# Mutating a nanobody against a tail fibers protein

The target was a tail fibers protein from Caudoviricetes.

Target sequence: MELNTTGMVRFVLTIQGKTFYVDSSLPPEMWEGRSKTHQENYLREILMSQVSITAQLPATEEAILKKRVHELEQEVARLKKQATPTFRYPPGVTIGHLPDQR

Starting nanobody, numbered sequentially like the target: QVQLVESGGGLVQAGGSLRLSCAASGSISSIIAMGWYRQAPGKERELVAAIETKGGGTYYADSVKGRFTISRDNAKNTVYLQMNSLKPEDTAVYYCAAFSIGDTEPYWGQGTQVTVSS

Co-folded model of the target and the binder:
């Protein structure tokens, strides 16, 4: 468990060797007494509320979907030349990322 | 901006009970837990009890375990502290606090006095 400068819980994310910090005002007493399973579930729920997912459909859904289809078609064409493209998502964040396509 | 409004403090005889309430309003989407601190004259503020806004996990200071119970009404964004078997040592100003993601400082209520007479 890491603390920020006010002595409250600092959450640490590691994504493919890169470290990200999310500060909070959560007192450490609430965190230290928790089981690992509880800590993981609670942190997952907090992070899901704070993660912006770029594949989100805005109010003009048809236009965004058409653009996305076009982008995917371009990527498929590139993949056929390269055989094994990988969608890369920063490591340490498993919620909301796109899976590898093959 | 979060506003916290406490209620339920007062004077009670030792062995008695009180129930504190704290209602949160404003920009509450970042609130991840709420709780109660207390501060007696000449002492530092101490965390008494707290509850997660998701998952329901609770914390109690050792001095109040078995006597105090924290609970939450999700629909009203309100936390309650049921204080039973009160002792003169519980006399303090009780402050509601809200804990957020993204900030390093809690939000604070104005405090409510609890006085336990022997």
């Amino acid at each position: 468990m890491e603390l920020n400068t006010t002595g409250m819980v600092r959450f640490v994310l590691t994504i493919q060797g890169k470290t990200f910090y999310v500060d909070s005002s959560l007192p450490p007493e609430m965190w230290e007494g928790r089981s690992k399973t509880h800590q993981e579930n609670y942190l997952r729920e907090i992070l899901m509320s704070q993660v912006s997912i770029t594949a989100q459909l805005p109010a003009t859904e048809e236009a965004i979907l058409k653009k996305r289809v076009h982008e995917l078609e371009q990527e498929v064409a590139r993949l056929k030349k390269q055989a094994t493209p990988t969608f890369r998502y920063p490591p340490g964040v498993t919620i909301g990322h796109l899976p590898d396509q093959r | 901006q979060v506003q916290l409004v406490e209620s339920g403090g007062g004077l009670v005889q030792a062995g008695g009970s009180l129930r504190l309430s704290c209602a949160a309003s404003g920009s509450i989407s970042s609130i991840i837990a709420m709780g109660w601190y207390r501060q007696a004259p000449g002492k530092e503020r101490e965390l008494v009890a707290a509850i997660e806004t998701k998952g329901g996990g609770t914390y109690y200071a050792d001095s109040v375990k078995g006597r105090f119970t924290i609970s939450r009404d999700n629909a009203k964004n309100t936390v309650y502290l049921q204080m039973n078997s009160l002792k003169p040592e519980d006399t303090a100003v009780y402050y509601c606090a809200a804990f957020s993601i993204g900030d390093t400082e809690p939000y604070w209520g104005q405090g409510t006095q609890v006085t336990v007479s022997s």

Every structure and binding outcome here came from computation, and none from measurement.

## Candidate 1

Changing the nanobody's glutamate 52 to aspartate, isoleucine 101 to glutamate and glutamate 105 to lysine was predicted to impair binding. In CDR3, Ile101 had packed against target Phe11, Val22, Ile46 and Gln50. Glu101 hydrogen-bonded to Gln50 but left Phe11 and Ile46, suggesting that charge suited this hydrophobic patch poorly. In CDR2, the shorter Asp52 kept the salt bridge to target Arg34 but lost His38. The starting design remained the template, the running best from which each candidate was made and against which it was judged.

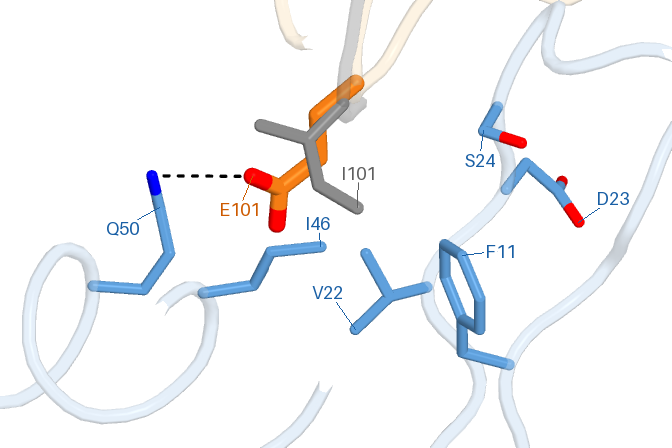
Isoleucine 101 to glutamate near target Phe11, Val22, Ile46 and Gln50, with the old side chain gray, the new one orange and target residues blue. Only one of the repeated predictions is pictured each time, with dashes for its possible hydrogen bonds; a bond that most other predictions lack is treated as absent in the text.

## Candidate 2

With isoleucine 32 changed to valine and isoleucine 101 to lysine, computed binding went down. The smaller Val32, in CDR1, touched target Tyr42 but no longer reached Leu26 or Ile46. Lys101 left the hydrophobic patch and lay against target Ser49. Both mutations gave up nonpolar contact, a plausible cause, and neither was kept.

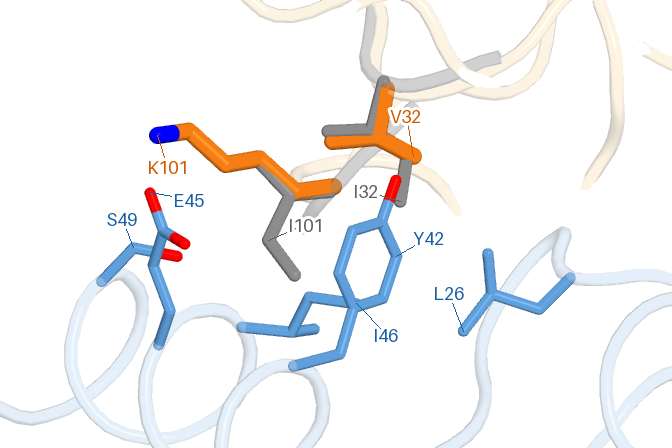
Isoleucine 101 to lysine and isoleucine 32 to valine near target Leu26, Tyr42, Ile46 and Ser49, with the old binder laid onto the new pose.

## Candidate 3

Mutating glycine 57 to alanine and aspartate 103 to tyrosine left predicted binding essentially unchanged. Ala57, like the glycine, only grazed the target. Residue 103 kept its backbone hydrogen bond with target Ser25, which needs no particular side chain. The template stayed.

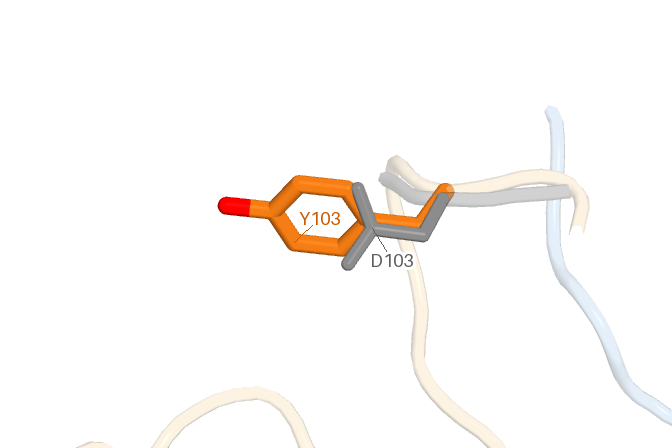
Aspartate 103 to tyrosine, with no target residue close enough to be drawn.

## Candidate 4

Isoleucine 32 to glutamine, glutamate 52 to leucine and tyrosine 59 to asparagine were together predicted to be very damaging. No reliable binding mode emerged, so only the old contacts offered clues. Leucine could not reproduce Glu52's salt bridge to target Arg34 or its hydrogen bond to His38. The other mutations put polar amides where Ile32 and Tyr59 had covered target Leu26, Ile46 and Met30. All were discarded.

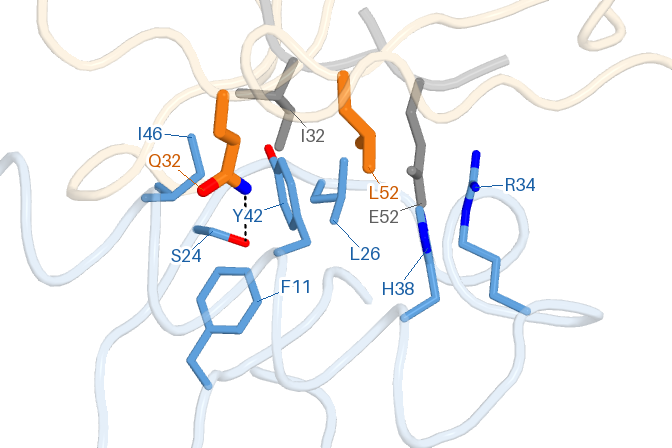
Isoleucine 32 to glutamine and glutamate 52 to leucine near target Leu26, Arg34, His38, Tyr42 and Ile46.

## Candidate 5

Changing isoleucine 101 to threonine and aspartate 103 to isoleucine was predicted to be tolerated. Thr101 lost target Phe11 and Ile46 but kept Val22 and hydrogen-bonded to Gln50, while Ile103 added packing on target Ser25. Threonine, uncharged and branched like isoleucine, may have been a passable substitute, or Ile103 may have compensated. The template was retained.

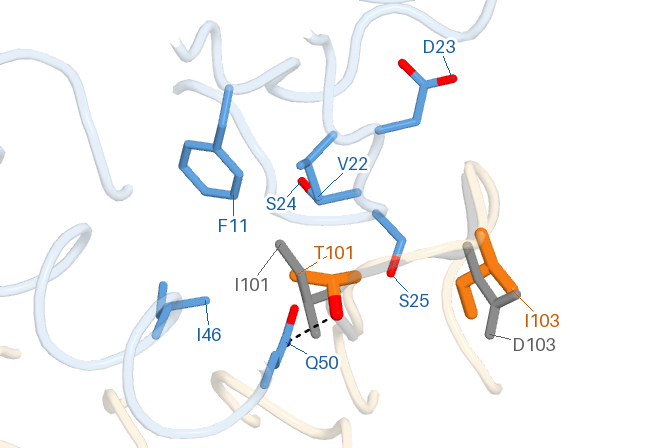
Isoleucine 101 to threonine and aspartate 103 to isoleucine near target Phe11, Val22, Ser25 and Gln50.

## Candidate 6

Predicted binding was reduced by tyrosine 59 to glutamine, glycine 102 to proline and threonine 104 to arginine. Proline has no amide hydrogen, and Gly102's backbone hydrogen bond with target Asp23 disappeared. Arg104 gained a salt bridge to Asp23, and Gln59 bonded to the backbone of target Glu29, but the nanobody's Ala33 and Leu47 lost their packing. The new polar contacts apparently did not cover these losses, and the candidate was dropped.

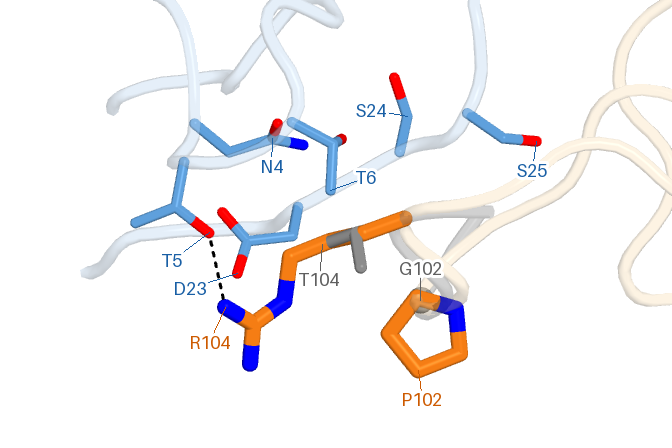
Threonine 104 to arginine and glycine 102 to proline near target Asn4, Thr5, Thr6 and Asp23.

## Candidate 7

The combination of lysine 54 to tyrosine, glycine 55 to leucine and serine 100 to leucine was predicted to improve binding. Lys54 had rested only on target Glu45. Tyr54 spread across target Tyr42, Glu45, Ile46 and Ser49, hydrogen-bonding to the last. Leu55 packed on His38, Asn41, Tyr42 and Glu45 of the same helix, which glycine had hardly reached. Leu100 simply preserved the backbone bonds to target Ser25, so broader coverage of the helix was the likeliest explanation. This became the template.

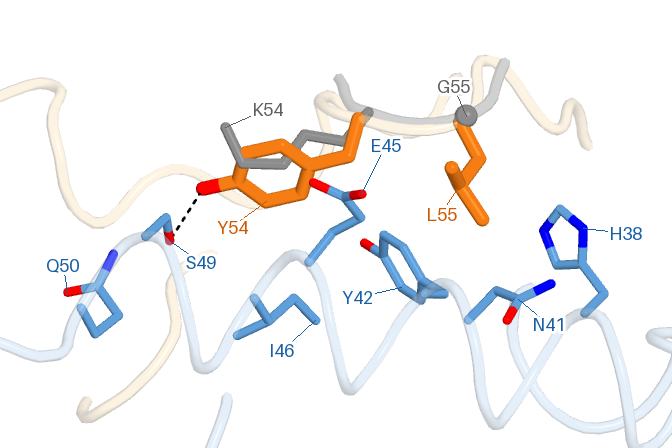
Lysine 54 to tyrosine and glycine 55 to leucine beside target His38, Asn41, Tyr42, Glu45, Ile46 and Ser49.

## Candidate 8

When tyrosine 54 was changed to arginine and glycine 102 to aspartate, computed binding fell sharply. The complex could not be modelled with confidence. Removing the ring from the target helix while placing a negative charge near target Asp23 may have weakened both sites at once. Neither mutation was kept.

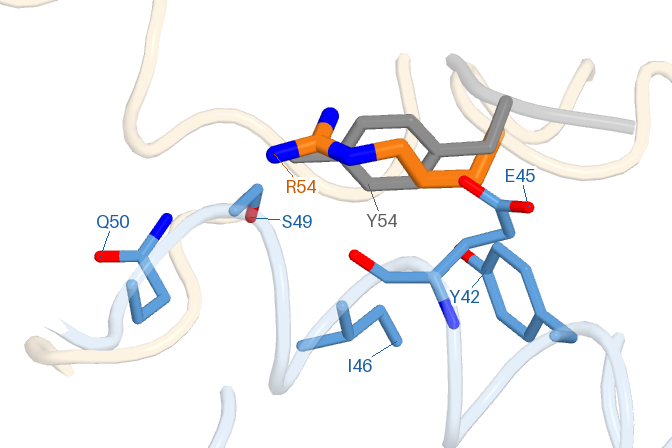
Tyrosine 54 to arginine near target Tyr42, Glu45, Ile46 and Ser49, with the variant laid onto the earlier design's pose.

## Candidate 9

Serine 29 to phenylalanine, tyrosine 54 to lysine and aspartate 103 to valine were predicted to be harmful as a set. Lys54 again touched only target Glu45. Phe29 gained packing on target Ser49 and Gln50, and Val103 added a backbone bond with target Ser24, but these seemingly could not replace the tyrosine's broad contact. The template stood.

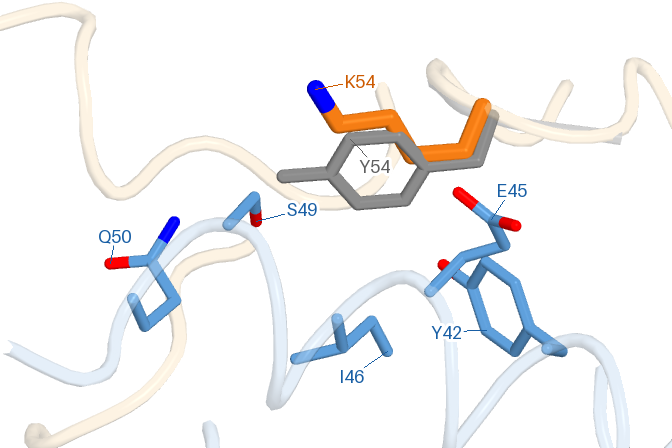
Tyrosine 54 to lysine near target Tyr42, Glu45, Ile46 and Ser49.

## Candidate 10

Mutating alanine 50 to isoleucine and alanine 98 to glutamine was predicted to impair binding severely. Ile50 added target Pro27 to its contact with Met30, while residue 98 remained at the fringe of the interface. The nanobody's Phe99 lost Met30, and Thr104 lost its bond to target Thr6. Crowding was possible, but the contacts did not explain so large a drop. Both alanines stayed.

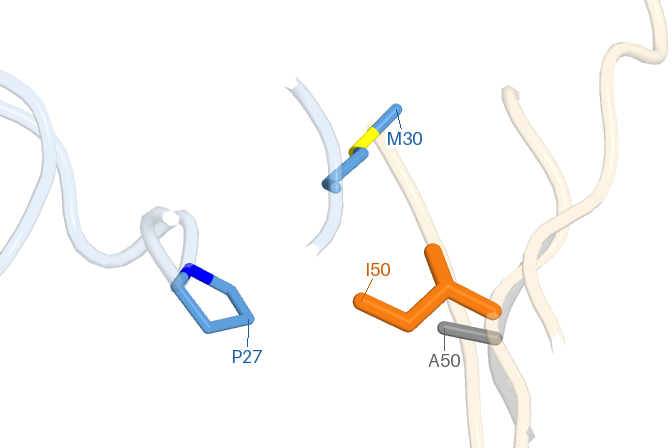
Alanine 50 to isoleucine beside target Pro27 and Met30.

## Candidate 11

Predicted binding was greatly reduced after changing alanine 33 to proline, threonine 58 to serine and leucine 100 to phenylalanine. Pro33 reached beyond target Met30 to Leu26, Tyr42 and Ile46, and Phe100 reached Gln50, but the nanobody shifted on the target. Its residues 29, 32 and 58 lost backbone hydrogen bonds to target Gln50, Tyr42 and Arg34, respectively. The extra packing probably came at the expense of the overall fit, and the candidate was rejected.

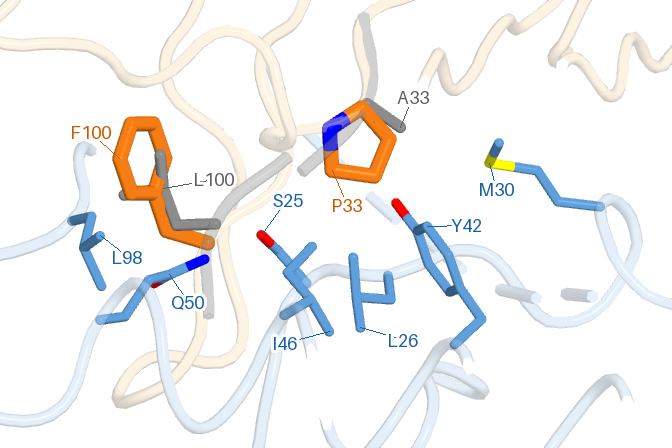
Leucine 100 to phenylalanine and alanine 33 to proline near target Leu26, Met30, Tyr42, Ile46 and Gln50, with the old binder laid onto the new pose.

## Candidate 12

Computed binding went down with tyrosine 54 to lysine, glycine 102 to aspartate and aspartate 103 to isoleucine. Asp102 and Ile103 kept their backbone bonds with target Asp23 and Ser25, so aspartate at 102 did not necessarily break that pairing. The clearest loss was again at 54, where lysine gave up target Tyr42, Ile46 and Ser49. Nothing was carried forward.

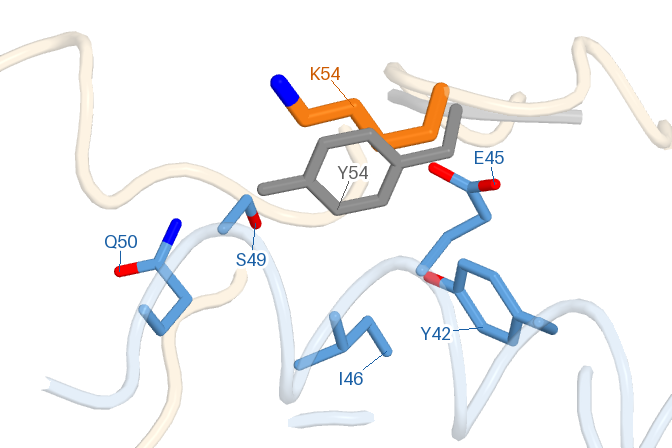
Tyrosine 54 to lysine beside target Tyr42, Glu45, Ile46 and Ser49.

## Candidate 13

Glycine 57 to tryptophan, threonine 58 to glutamine and isoleucine 101 to glutamine were predicted to be damaging together. Trp57 gained packing on target Met30, Gly33, Arg34 and His38. However, Gln58 lost the backbone bond to Arg34, and the polar Gln101 left target Phe11 and Val22. These losses presumably outweighed the new ring, and the template was unchanged.

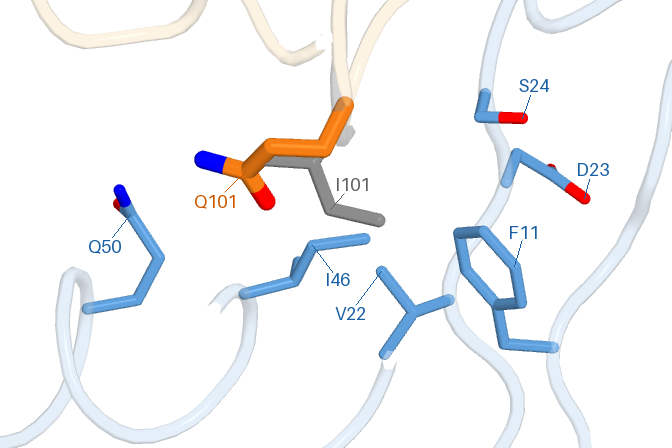
Isoleucine 101 to glutamine near target Phe11, Val22, Ile46 and Gln50.

## Candidate 14

Changing isoleucine 101 to aspartate and glycine 102 to serine was predicted to be very harmful. Short, charged Asp101 held only target Gln50, abandoning Phe11, Val22 and Ile46. Ser102 lost the backbone bond with target Asp23. Losing neighbouring anchors together probably loosened CDR3, and both mutations were discarded.

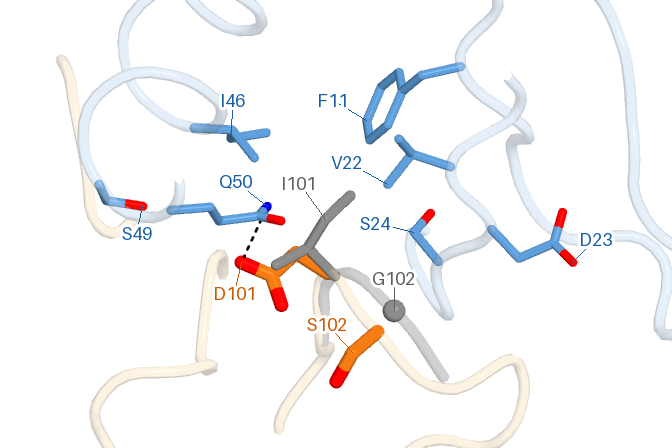
Isoleucine 101 to aspartate and glycine 102 to serine near target Phe11, Val22, Asp23, Ile46 and Gln50.

## Candidate 15

With serine 29 mutated to isoleucine, leucine 55 to tyrosine and tyrosine 59 to aspartate, predicted binding was reduced. Tyr55 kept the leucine's contacts and hydrogen-bonded to target Glu45, while Ile29 touched target Ser49. Asp59 traded packing on target Glu29 for a salt bridge to Arg34, and the nanobody's Ala33 and Leu47 lost their hold on target Pro27, Glu29 and Met30. As in candidate 6, removing the ring at 59 may have unsettled this edge. The template stayed.

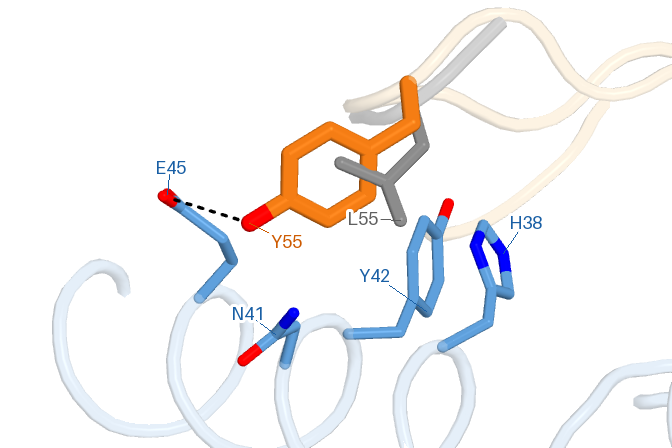
Leucine 55 to tyrosine near target His38, Asn41, Tyr42 and Glu45, with the old binder laid onto the new pose.

## Candidate 16

Tyrosine 54 to arginine, leucine 55 to isoleucine and aspartate 103 to isoleucine were predicted to impair binding. Both isoleucines preserved their predecessors' contacts. Arg54 kept target Glu45 and the hydrogen bond to Ser49 but lost Tyr42 and Ile46. This suggested that the tyrosine's ring packing mattered beyond its hydrogen bond. The candidate was set aside.

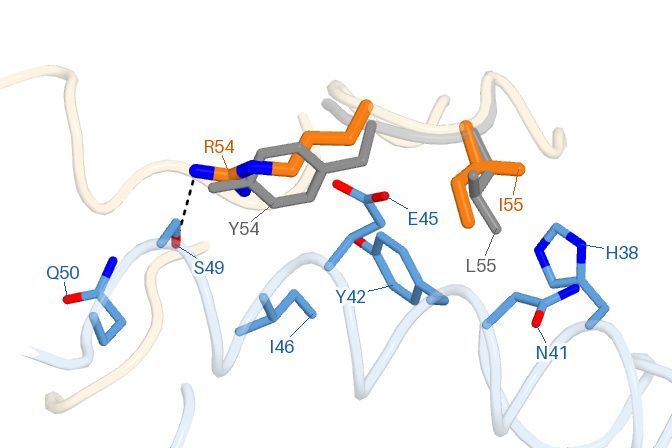
Tyrosine 54 to arginine and leucine 55 to isoleucine near target His38, Tyr42, Glu45, Ile46 and Ser49.

## Candidate 17

On the current template, glycine 57 to alanine and aspartate 103 to tyrosine were predicted to be advantageous. Ala57 still only brushed the target, and Tyr103 kept the backbone bond with target Ser25. The nanobody's Phe99 exchanged target Met30 for Leu26, and Ala33 lost Met30, none of which explained the gain. The same pair had been neutral in candidate 3, so its effect seemed to depend on the background. This became the template.

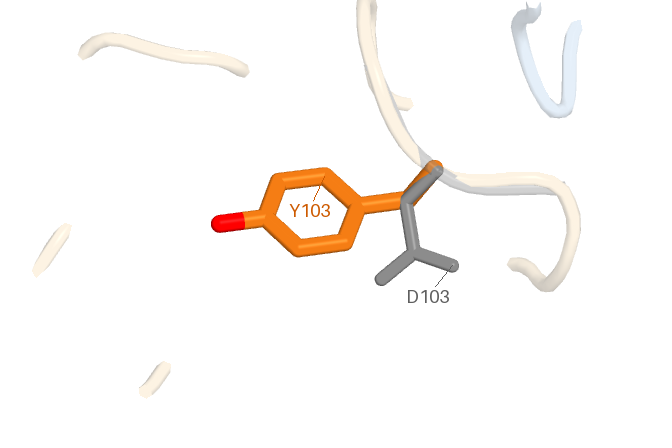
Aspartate 103 to tyrosine, with no target residue near enough to appear.

## Candidate 18

Computed binding went up with alanine 50 to glycine, tyrosine 59 to tryptophan and glutamate 105 to arginine. Tyr59 had been packing only on target Glu29. Trp59 also covered Met30 and hydrogen-bonded to the Glu29 backbone, as its indole NH would allow. Gly50 withdrew from Met30, perhaps making room, and Phe99 regained that contact. Arg105 settled against target Thr6. No mutation could be credited alone, and all three entered the template.

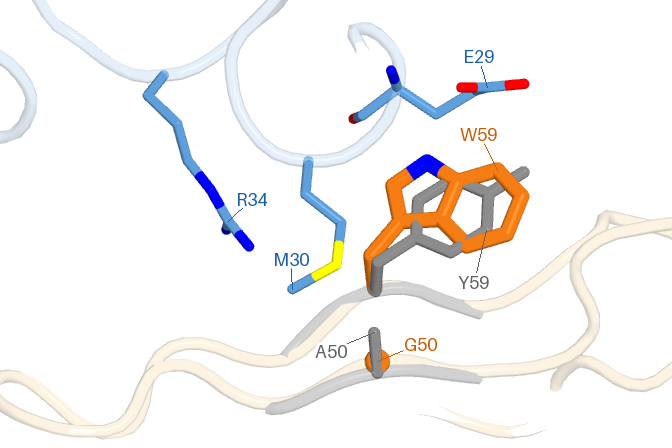
Tyrosine 59 to tryptophan and alanine 50 to glycine near target Glu29, Met30 and Arg34.

## Candidate 19

Changing phenylalanine 99 to leucine, leucine 100 to valine and tyrosine 103 to histidine was predicted to be harmless. Leu99 kept target Ser25 and Pro27 while losing Leu26 and Met30. Val100 and His103 maintained the backbone bonds with Ser25, which probably mattered more than their side chains. The template was kept.

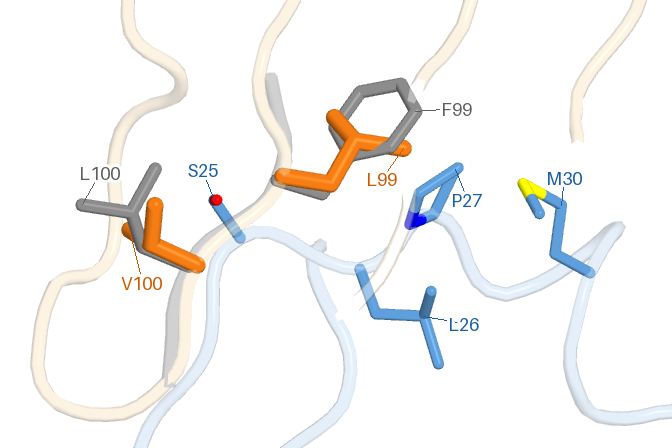
Phenylalanine 99 to leucine and leucine 100 to valine near target Ser25, Leu26, Pro27 and Met30.

## The final design

Candidate 18 was the best overall, with a confidently modelled interface and far better predicted binding than the start. It carried the new residues Gly50, Tyr54, Leu55, Ala57, Trp59, Leu100, Tyr103 and Arg105.

Final sequence: QVQLVESGGGLVQAGGSLRLSCAASGSISSIIAMGWYRQAPGKERELVAGIETYLGATWYADSVKGRFTISRDNAKNTVYLQMNSLKPEDTAVYYCAAFLIGYTRPYWGQGTQVTVSS

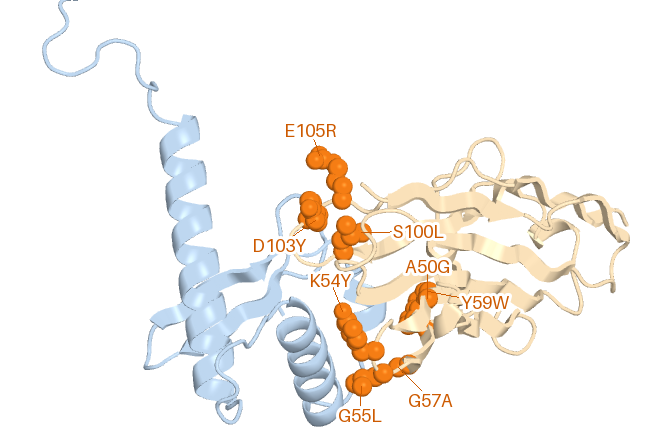
The whole final complex, with the target pale blue, the binder pale orange and side chains that differ from the start as orange spheres.

## What this target wants

The predictions favored broad packing along the target helix from His38 to Ser49, supplied by tyrosine at nanobody position 54 and a sizeable hydrophobic residue at 55. Glu52 added polar contacts with target Arg34 and His38. Around target Glu29 and Met30, the favored arrangement was an aromatic residue at 59, with tryptophan in the best design, and a small one at 50.

The target's hydrophobic patch of Phe11, Val22 and Ile46 was best served by isoleucines at 32 and 101, although threonine passed at 101. CDR3 paired through its backbone with target Asp23 and Ser25, and the predictions favored keeping Gly102 while allowing variety at 99, 100 and 103.

Because mutations came in groups, the warnings remained inferences. The predictions disfavored charge or glutamine at 101, lysine or arginine at 54, nonaromatic polar residues at 59, and added bulk at 33, 50 or 98. New salt bridges did not rescue candidates that gave up established packing or backbone bonds.